User: The target is a bacterial DUF7662 domain-containing protein: MAKYAPLHEHLKSQIKVEIVMDFGEIEKIIGSKLPPSARKYSAWWAKGEAGQHVQKRAWLDAGYIVENFDIIRQRVTFQRRRS

The starting antibody Fv, numbered sequentially along each chain, is: VH: QVQLQQSDAELVKPGASVKISCKASGYTSTKVYYHWAKQKPEQGLEWIGYIYPEDGETKYNEKFKGKATLTADKSSSTAYMQLNSLTSEDSAVYFCKRGYLIHWGQGTTLTVSS VL: DIQMTQSPASLSVSVGETVTITCRASENIDGNLAWYQQKQGKSPQLLVYAADDLLDGVPSRFSGSGSGTQYSLKINSLQSEDFGSYYCQHLDDNLLTFGGGTRLEIK

The two are predicted to dock like this:
């Protein structure tokens, strides 16, 4: 999670139930470019994998899931998990 | 928490049109897709199409082109589906879904009867 | 167009049994698959997303697995509240595709 730790901290500080972000906003927050696969493949945002992987932990551990994504519009929506 | 409230059940005659609404409450963006699905009694779910409220873009399952028209009112956070030229085959429960995972409306039952 | 084939269509089981429901995609969907439970007269409710991630509040007796074209939902030690219908769902380029469903009934 080192690369995506700033995204985790950003999402963790939010009080909104729904957060829409452009990929450019995410890049500003993390201070680096998203990998090419994040911009080309919806699976990068939707890919489920148990255990440790850096990008998924950034939003899951902050209490959000990806509820919507759009590669053409370069947007993603984080939705607060129930709890 | 985002919640979706659909309009009440409809009883209509063949040949009529109906417009079903789906109002989102809570903090809601215009940059999230609304999907619609059909479910006939004791049958599975069929995807109808989507609308993206930000720019009004729509896409339809080929089966529903000409049958369904999707619109949205950004200022009221409400999506609409109009169904035209109704027949008994259109009798079903219709769901709206905001995003692709969590949020479903409660469903709107449409009965097309002479 | 991606097609989702879900099996079995119906299943009659007793409380306490273990159930597995499968969903086969016509193409590789790379884990982009969700599982829903639908009770009679209600809207579907999310159980699992991204093939294997359990939504908060869903009992741990539910689990999802699979990769490529083959996916499963497993229910260990079935409870009376688990009877109903189950659907898989895939999202491709903002198009939703549903499996045909599995009706889980009390034996």
């Amino acid at each position: 999670m080192a690369k995506y730790a700033p995204l985790h901290e950003h999402l963790k500080s939010q009080i909104k139930v729904e957060i829409v972000m452009d990929f450019g906003e995410i890049e500003k927050i993390i201070g680096s470019k998203l990998p090419p696969s994040a911009r080309k493949y919806s699976a990068w945002w939707a890919k489920g994998e148990a255990g440790q992987h850096v990008q998924k932990r950034a939003w899951l551990d902050a209490g959000y899931i990806v509820e919507n994504f759009d590669i053409i519009r370069q947007r993603v929506t984080f939705q607060r998990r129930r709890s | 928490q985002v919640q979706l409230q659909q309009s009440d059940a409809e009883l209509v005659k063949p040949g009529a049109s109906v417009k079903i609404s789906c109002k989102a409450s809570g903090y809601t963006s215009t940059k999230v897709y609304y999907h619609w699905a059909k479910q006939k009694p004791e049958q599975g779910l069929e995807w109808i199409g989507y609308i993206y409220p930000e720019d009004g873009e729509t896409k339809y399952n080929e089966k529903f082109k000409g049958k369904a028209t999707l619109t949205a009112d950004k200022s009221s956070s409400t999506a609409y589906m109009q169904l035209n030229s109704l027949t008994s085959e259109d009798s079903a429960v219709y769901f709206c879904k905001r995003g692709y995972l969590i949020h479903w409306g409660q469903g709107t039952t449409l009965t097309v009867s002479s | 167009d991606i097609q989702m084939t879900q099996s079995p269509a119906s299943l009659s089981v007793s409380v306490g049994e273990t159930v597995t429901i499968t969903c086969r995609a016509s193409e590789n969907i790379d884990g982009n698959l969700a599982w829903y439970q639908q009770k009679q007269g209600k809207s579907p409710q999310l159980l699992v997303y991204a093939a294997d991630d359990l939504l908060d509040g869903v009992p741990s007796r539910f689990s999802g697995s699979g990769s490529g074209t083959q996916y499963s939902l497993k229910i260990n030690s079935l409870q009376s509240e688990d009877f109903g219908s189950y659907y898989c769902q895939h999202l491709d380029d903002n198009l939703l595709t549903f499996g045909g469903g599995t009706r889980l009934e009390i034996k």

Advisor: All structures and binding effects here are model predictions, so experiments might show something different.

User: What do heavy-chain Y27->R and Y33->W do with light-chain A50->I?

Advisor: Computed binding goes down. Heavy-chain W33 rests against target N68, F69 and D70 but loses the tyrosine's hydrogen bonds to D70 and R73. Heavy-chain R27 brings positive charge near target K16, and these costs may outweigh light-chain I50's closer packing with target A46.

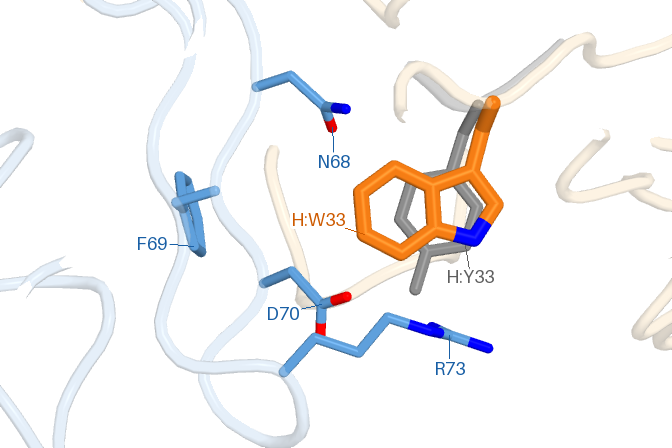
Heavy-chain Y33->W, old side chain in gray and new in orange, with target N68, F69, D70 and R73 in blue. Only one of the repeated predictions is pictured each time, with dashes for its possible hydrogen bonds; a bond that most other predictions lack is treated as absent in the text.

User: What about heavy-chain Y27->Q, Y100->S and L101->W with light-chain L91->F?

Advisor: This mutant is predicted to bind far more tightly and becomes the reference. Heavy-chain S100 trades aromatic packing for added hydrogen bonds to target E67 and N68, while heavy-chain W101 lies against E67 and bonds to the target's V66 backbone. Heavy-chain Q27 and light-chain F91 make little contact, so the CDR-H3 pair is the likelier cause, though neither mutation is isolated.

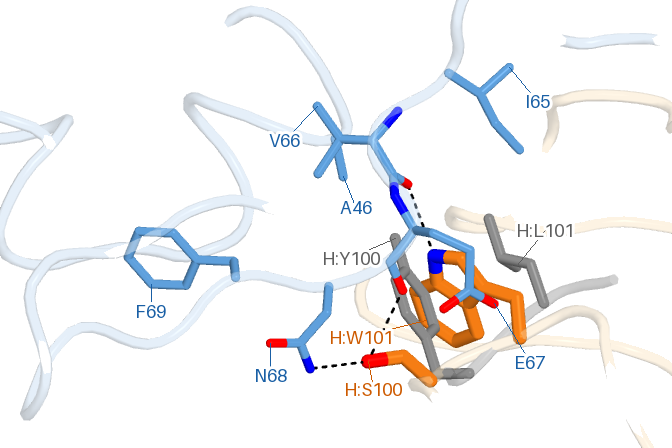
Heavy-chain Y100->S and L101->W with target V66, E67, N68 and F69.

User: And heavy-chain Y52->F and S100->E with light-chain D52->S?

Advisor: By the model, it is far less likely to bind, and no reliable complex emerges. Phenylalanine lacks the hydroxyl for bonding to target R75, and glutamate might repel target E67, but both explanations are conjecture.

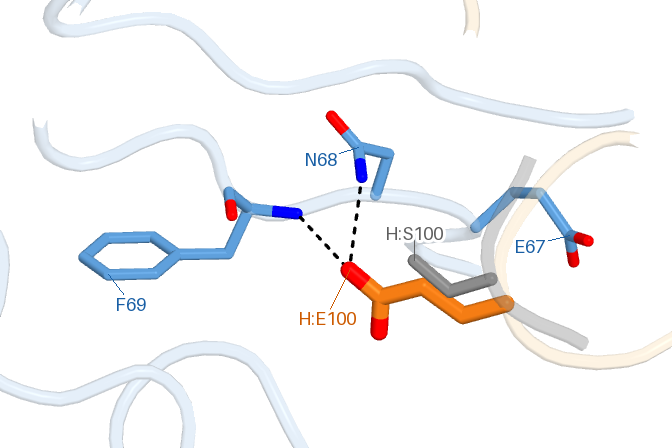
Heavy-chain S100->E with target E67, N68 and F69.

User: How do heavy-chain K31->P and R98->N fare with light-chain F91->Y?

Advisor: They underperform badly in silico, leaving the binder's placement uncertain. In the reference, heavy-chain K31 leans on target V20 and R75, and heavy-chain R98 forms a salt bridge with target E18. Losing either could matter.

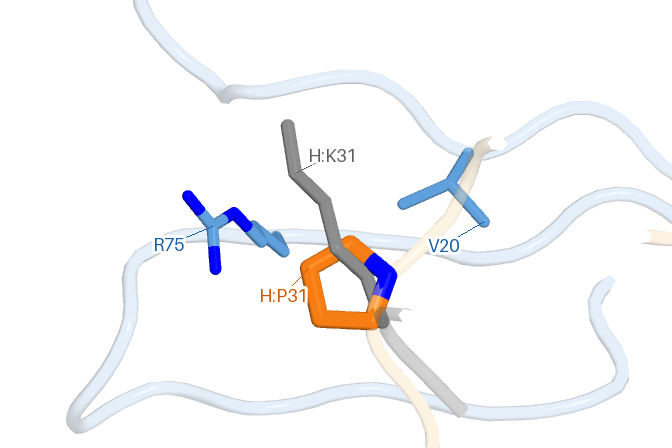
Heavy-chain K31->P, overlaid on the reference pose, with target V20 and R75.

User: What does light-chain Y49->R do alone?

Advisor: It is predicted to be harmful. This framework tyrosine sits against target I65, whereas arginine reaches target A46 and the V66 backbone. Heavy-chain W101 loses its own bond to that backbone. An aromatic ring probably suits the hydrophobic I65 better than a charged group does.

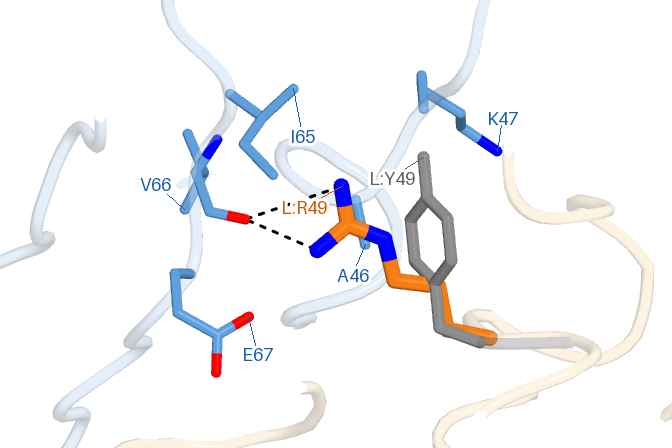
Light-chain Y49->R, with the old binder overlaid on the new pose, near target A46, I65 and V66.

User: And heavy-chain S100->P?

Advisor: Computed binding drops sharply. Proline touches target E67 and N68 but makes none of serine's hydrogen bonds to them. It has neither a backbone NH nor a hydroxyl, which suggests that this position needs to donate hydrogen bonds to the target strand.

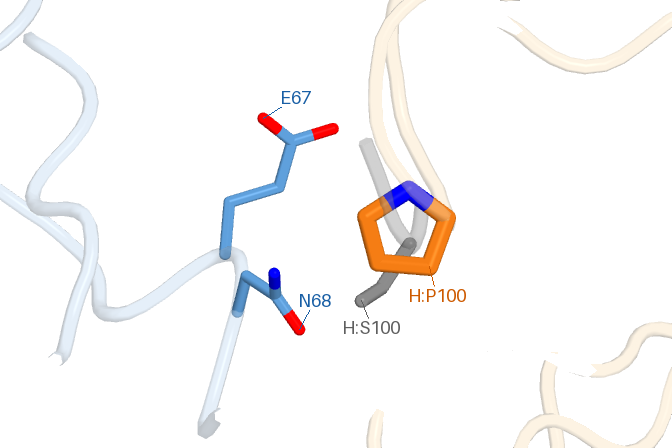
Heavy-chain S100->P with target E67 and N68.

User: What happens with heavy-chain S29->M and I102->W plus light-chain D30->V?

Advisor: The mutant is predicted to bind more weakly. Heavy-chain positions 29 and 102 lose their backbone hydrogen bonds to target E18 and E67, respectively, while light-chain V30 still meets target A43. The binder shifts, perhaps to fit the bulky tryptophan, and heavy-chain S100 no longer pairs backbones with target E67.

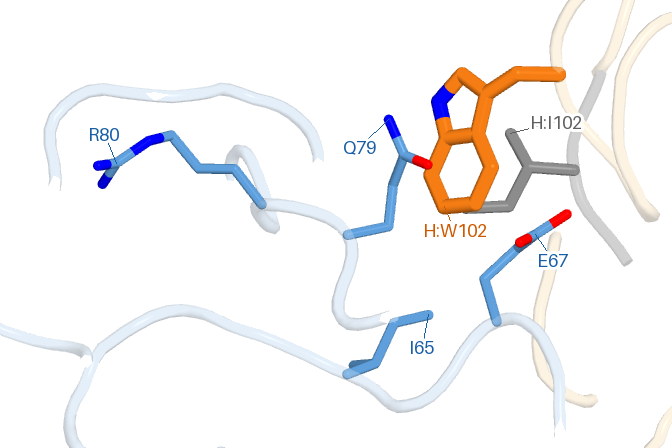
Heavy-chain I102->W with target I65, E67, Q79 and R80.

User: How about heavy-chain D55->Q with light-chain D30->L, D52->R and N94->I?

Advisor: Together they are predicted to be very harmful. Heavy-chain Q55 reduces a salt bridge with target R73 to a hydrogen bond, and heavy-chain E54 loses its bridge to target R75. Light-chain L30, R52 and I94 settle against target Y41, G48 and I72, respectively, apparently without compensating.

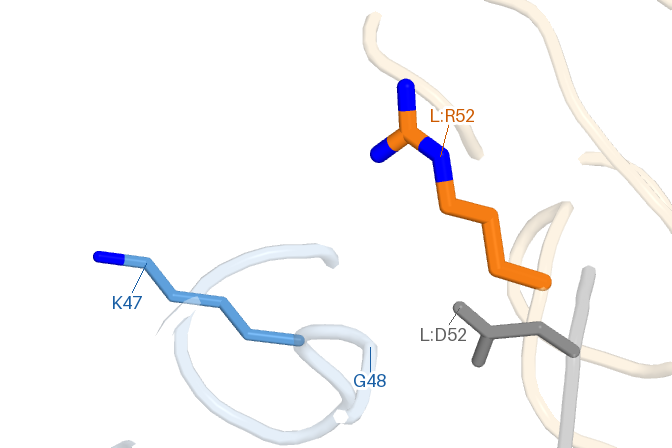
Light-chain D52->R with target K47 and G48.

User: And heavy-chain D55->H by itself?

Advisor: Computed binding falls steeply. Histidine only grazes target R73, and the neighboring bridge from heavy-chain E54 to target R75 disappears again. This single mutation suggests that CDR-H2 needs its negative charge opposite those arginines.

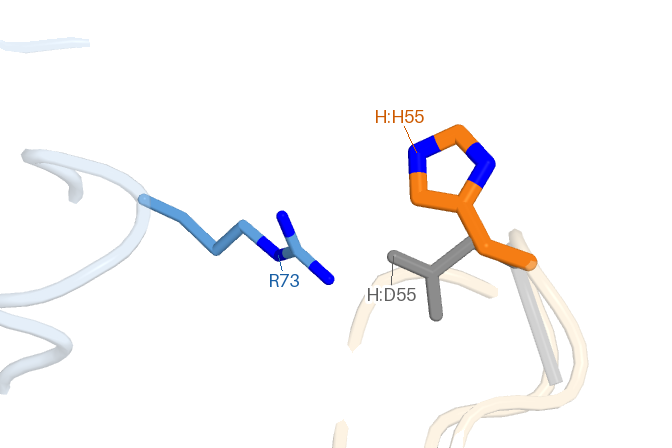
Heavy-chain D55->H with target R73.

User: What comes of heavy-chain S29->M with light-chain Y49->A and A50->P?

Advisor: This mutant greatly underperforms in silico. Heavy-chain M29 loses the hydrogen bond to target E18, and the small light-chain A49 scarcely reaches target I65. Light-chain P50 stays against target A46, but the whole binder moves, making the cause hard to assign.

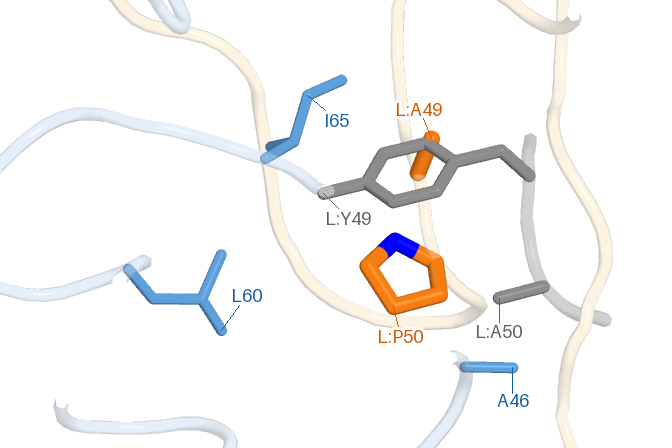
Light-chain A50->P and Y49->A with target A46, L60 and I65.

User: What about light-chain F91->N?

Advisor: Computed binding goes up, making this the reference. Phenylalanine only brushes target F69, and asparagine has no lasting target contact. Heavy-chain H103 gains a hydrogen bond to target Q79 while heavy-chain W101 loses its bond to target V66, so the contacts do not clearly explain the gain.

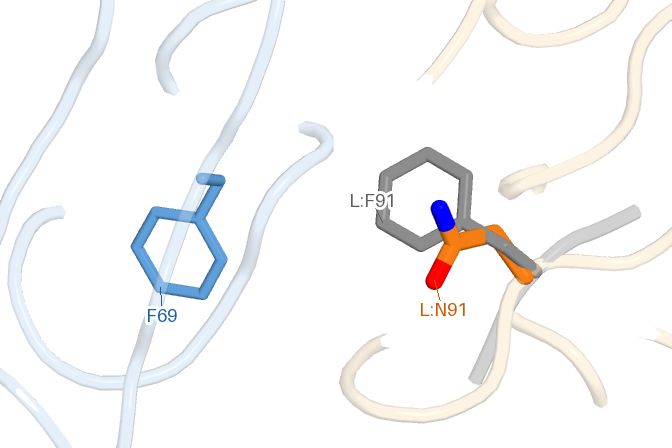
Light-chain F91->N with target F69.

User: And heavy-chain K31->D and V32->N with light-chain D56->Q?

Advisor: The model rates this mutant much less likely to bind. That is despite heavy-chain D31 replacing a like-charge encounter with a salt bridge to target R75, and heavy-chain N32 bonding to target E18. Light-chain Q56 gives up a salt bridge to target R81, which may contribute, but the contacts leave so large a drop unexplained.

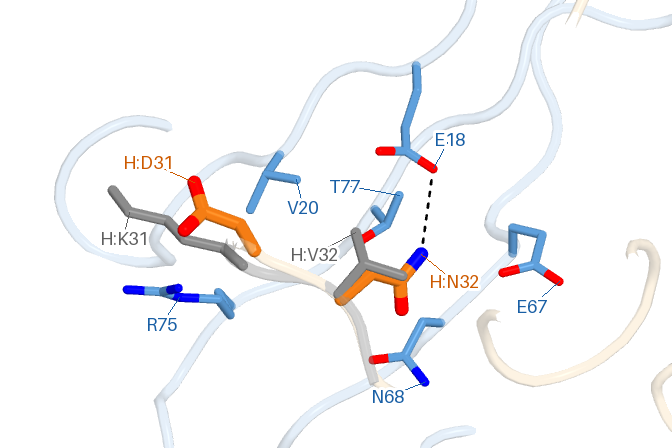
Heavy-chain K31->D and V32->N with target E18, V20 and R75.

User: How does heavy-chain S100->N do with light-chain N32->V and N94->Q?

Advisor: It outperforms in silico and becomes the reference. Heavy-chain N100 pairs its backbone with that of target E67. Light-chain V32 exchanges a hydrogen bond to target S42 for packing against S42, A43 and F69, and light-chain Q94 bonds to the target's F69 backbone instead of N68. Heavy-chain W101 also meets target F69 and regains its V66 bond, so better coverage of F69 may be a shared benefit.

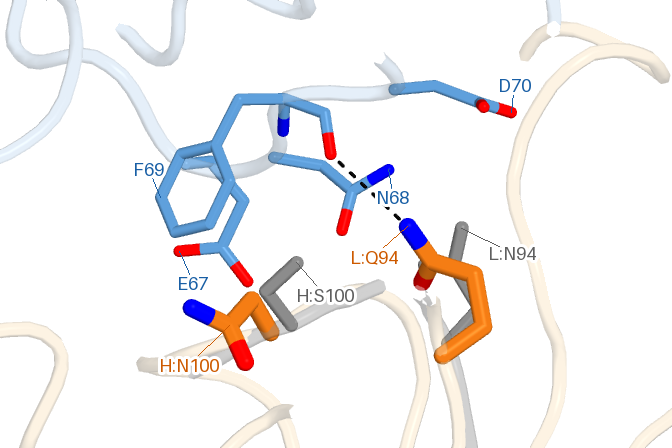
Heavy-chain S100->N and light-chain N94->Q with target E67, N68, F69 and D70.

User: What about heavy-chain Y52->W, R98->I and I102->L with light-chain Y49->Q?

Advisor: Predicted binding is far weaker, with no dependable structure to inspect. The mutations remove the heavy-chain charge that pairs with target E18, the heavy-chain hydroxyl near target R75 and the light-chain ring against target I65. Any of these could contribute.

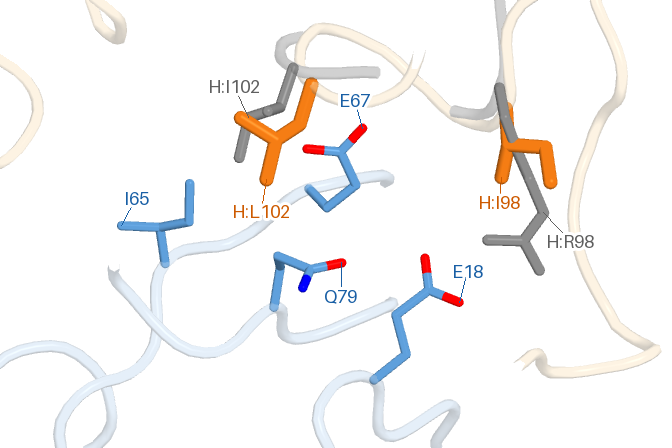
Heavy-chain I102->L and R98->I with target E18, I65, E67 and Q79.

User: And light-chain Y49->D alone?

Advisor: It is predicted to be severely harmful, and the model cannot place the binder with confidence. A short, charged aspartate is presumably a poor partner for target I65, consistent with the declines in mutants carrying arginine, alanine or glutamine here.

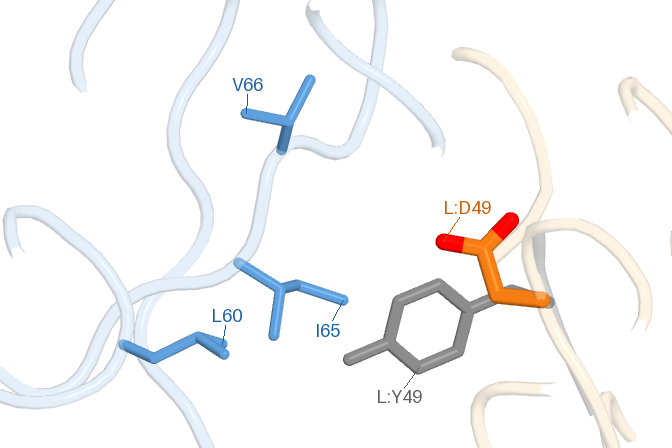
Light-chain Y49->D, overlaid on the reference pose, with target L60, I65 and V66.

User: What does heavy-chain Y33->P do with light-chain D56->S and D93->N?

Advisor: Computed binding is about unchanged, and the reference stays. Heavy-chain P33 touches target N68 instead of bonding to D70 and R73, and light-chain S56 loses the bridge to target R81. New interactions may offset this: light-chain N93 bonds to the target's I71 backbone, while heavy-chain Y52 and E54 engage target D70 and R73, respectively.

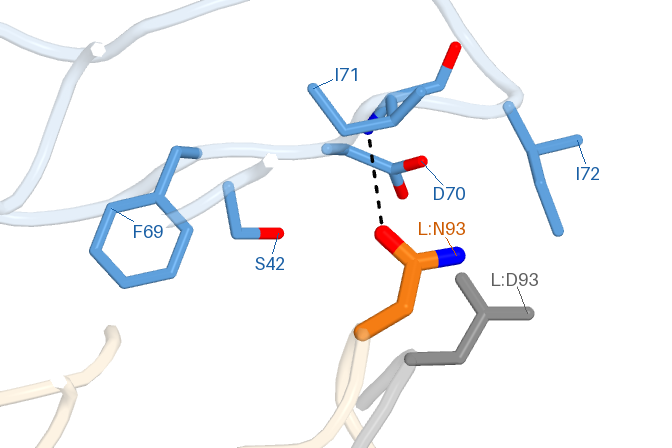
Light-chain D93->N with target D70, I71 and I72.

User: Which design comes out best, and what does this target want?

Advisor: The best carries heavy-chain Y27->Q, Y100->N and L101->W with light-chain N32->V, L91->N and N94->Q, and is predicted to bind far more tightly than the start: VH: QVQLQQSDAELVKPGASVKISCKASGQTSTKVYYHWAKQKPEQGLEWIGYIYPEDGETKYNEKFKGKATLTADKSSSTAYMQLNSLTSEDSAVYFCKRGNWIHWGQGTTLTVSS VL: DIQMTQSPASLSVSVGETVTITCRASENIDGVLAWYQQKQGKSPQLLVYAADDLLDGVPSRFSGSGSGTQYSLKINSLQSEDFGSYYCQHNDDQLLTFGGGTRLEIK

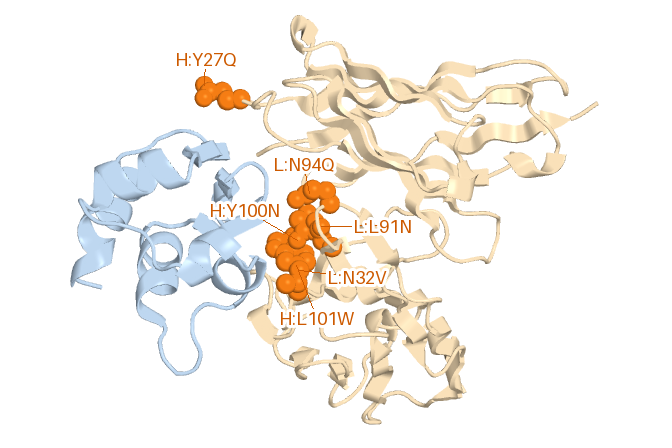
The final complex, with the target pale blue, the binder pale orange and side chains that differ from the start as orange spheres.

The predictions favor heavy-chain positions 100 to 102 hydrogen bonding through their backbone to target E67, with a small polar residue at 100, tryptophan at 101 and isoleucine at 102. Around target F69, they favor light-chain V32 for packing and Q94 for backbone bonding, though these gains come in combination. Light-chain 91 does better with asparagine than phenylalanine.

They also favor aromatic light-chain Y49 against target I65, and acidic heavy-chain E54, D55 and E57 facing target R73 and R75, with the clearest evidence for D55. Heavy-chain R98 opposite target E18 looks worth keeping, although it is never mutated alone. By the model, the things to avoid are proline at heavy-chain 100, a charge at light-chain 49 and loss of the acid at heavy-chain 55.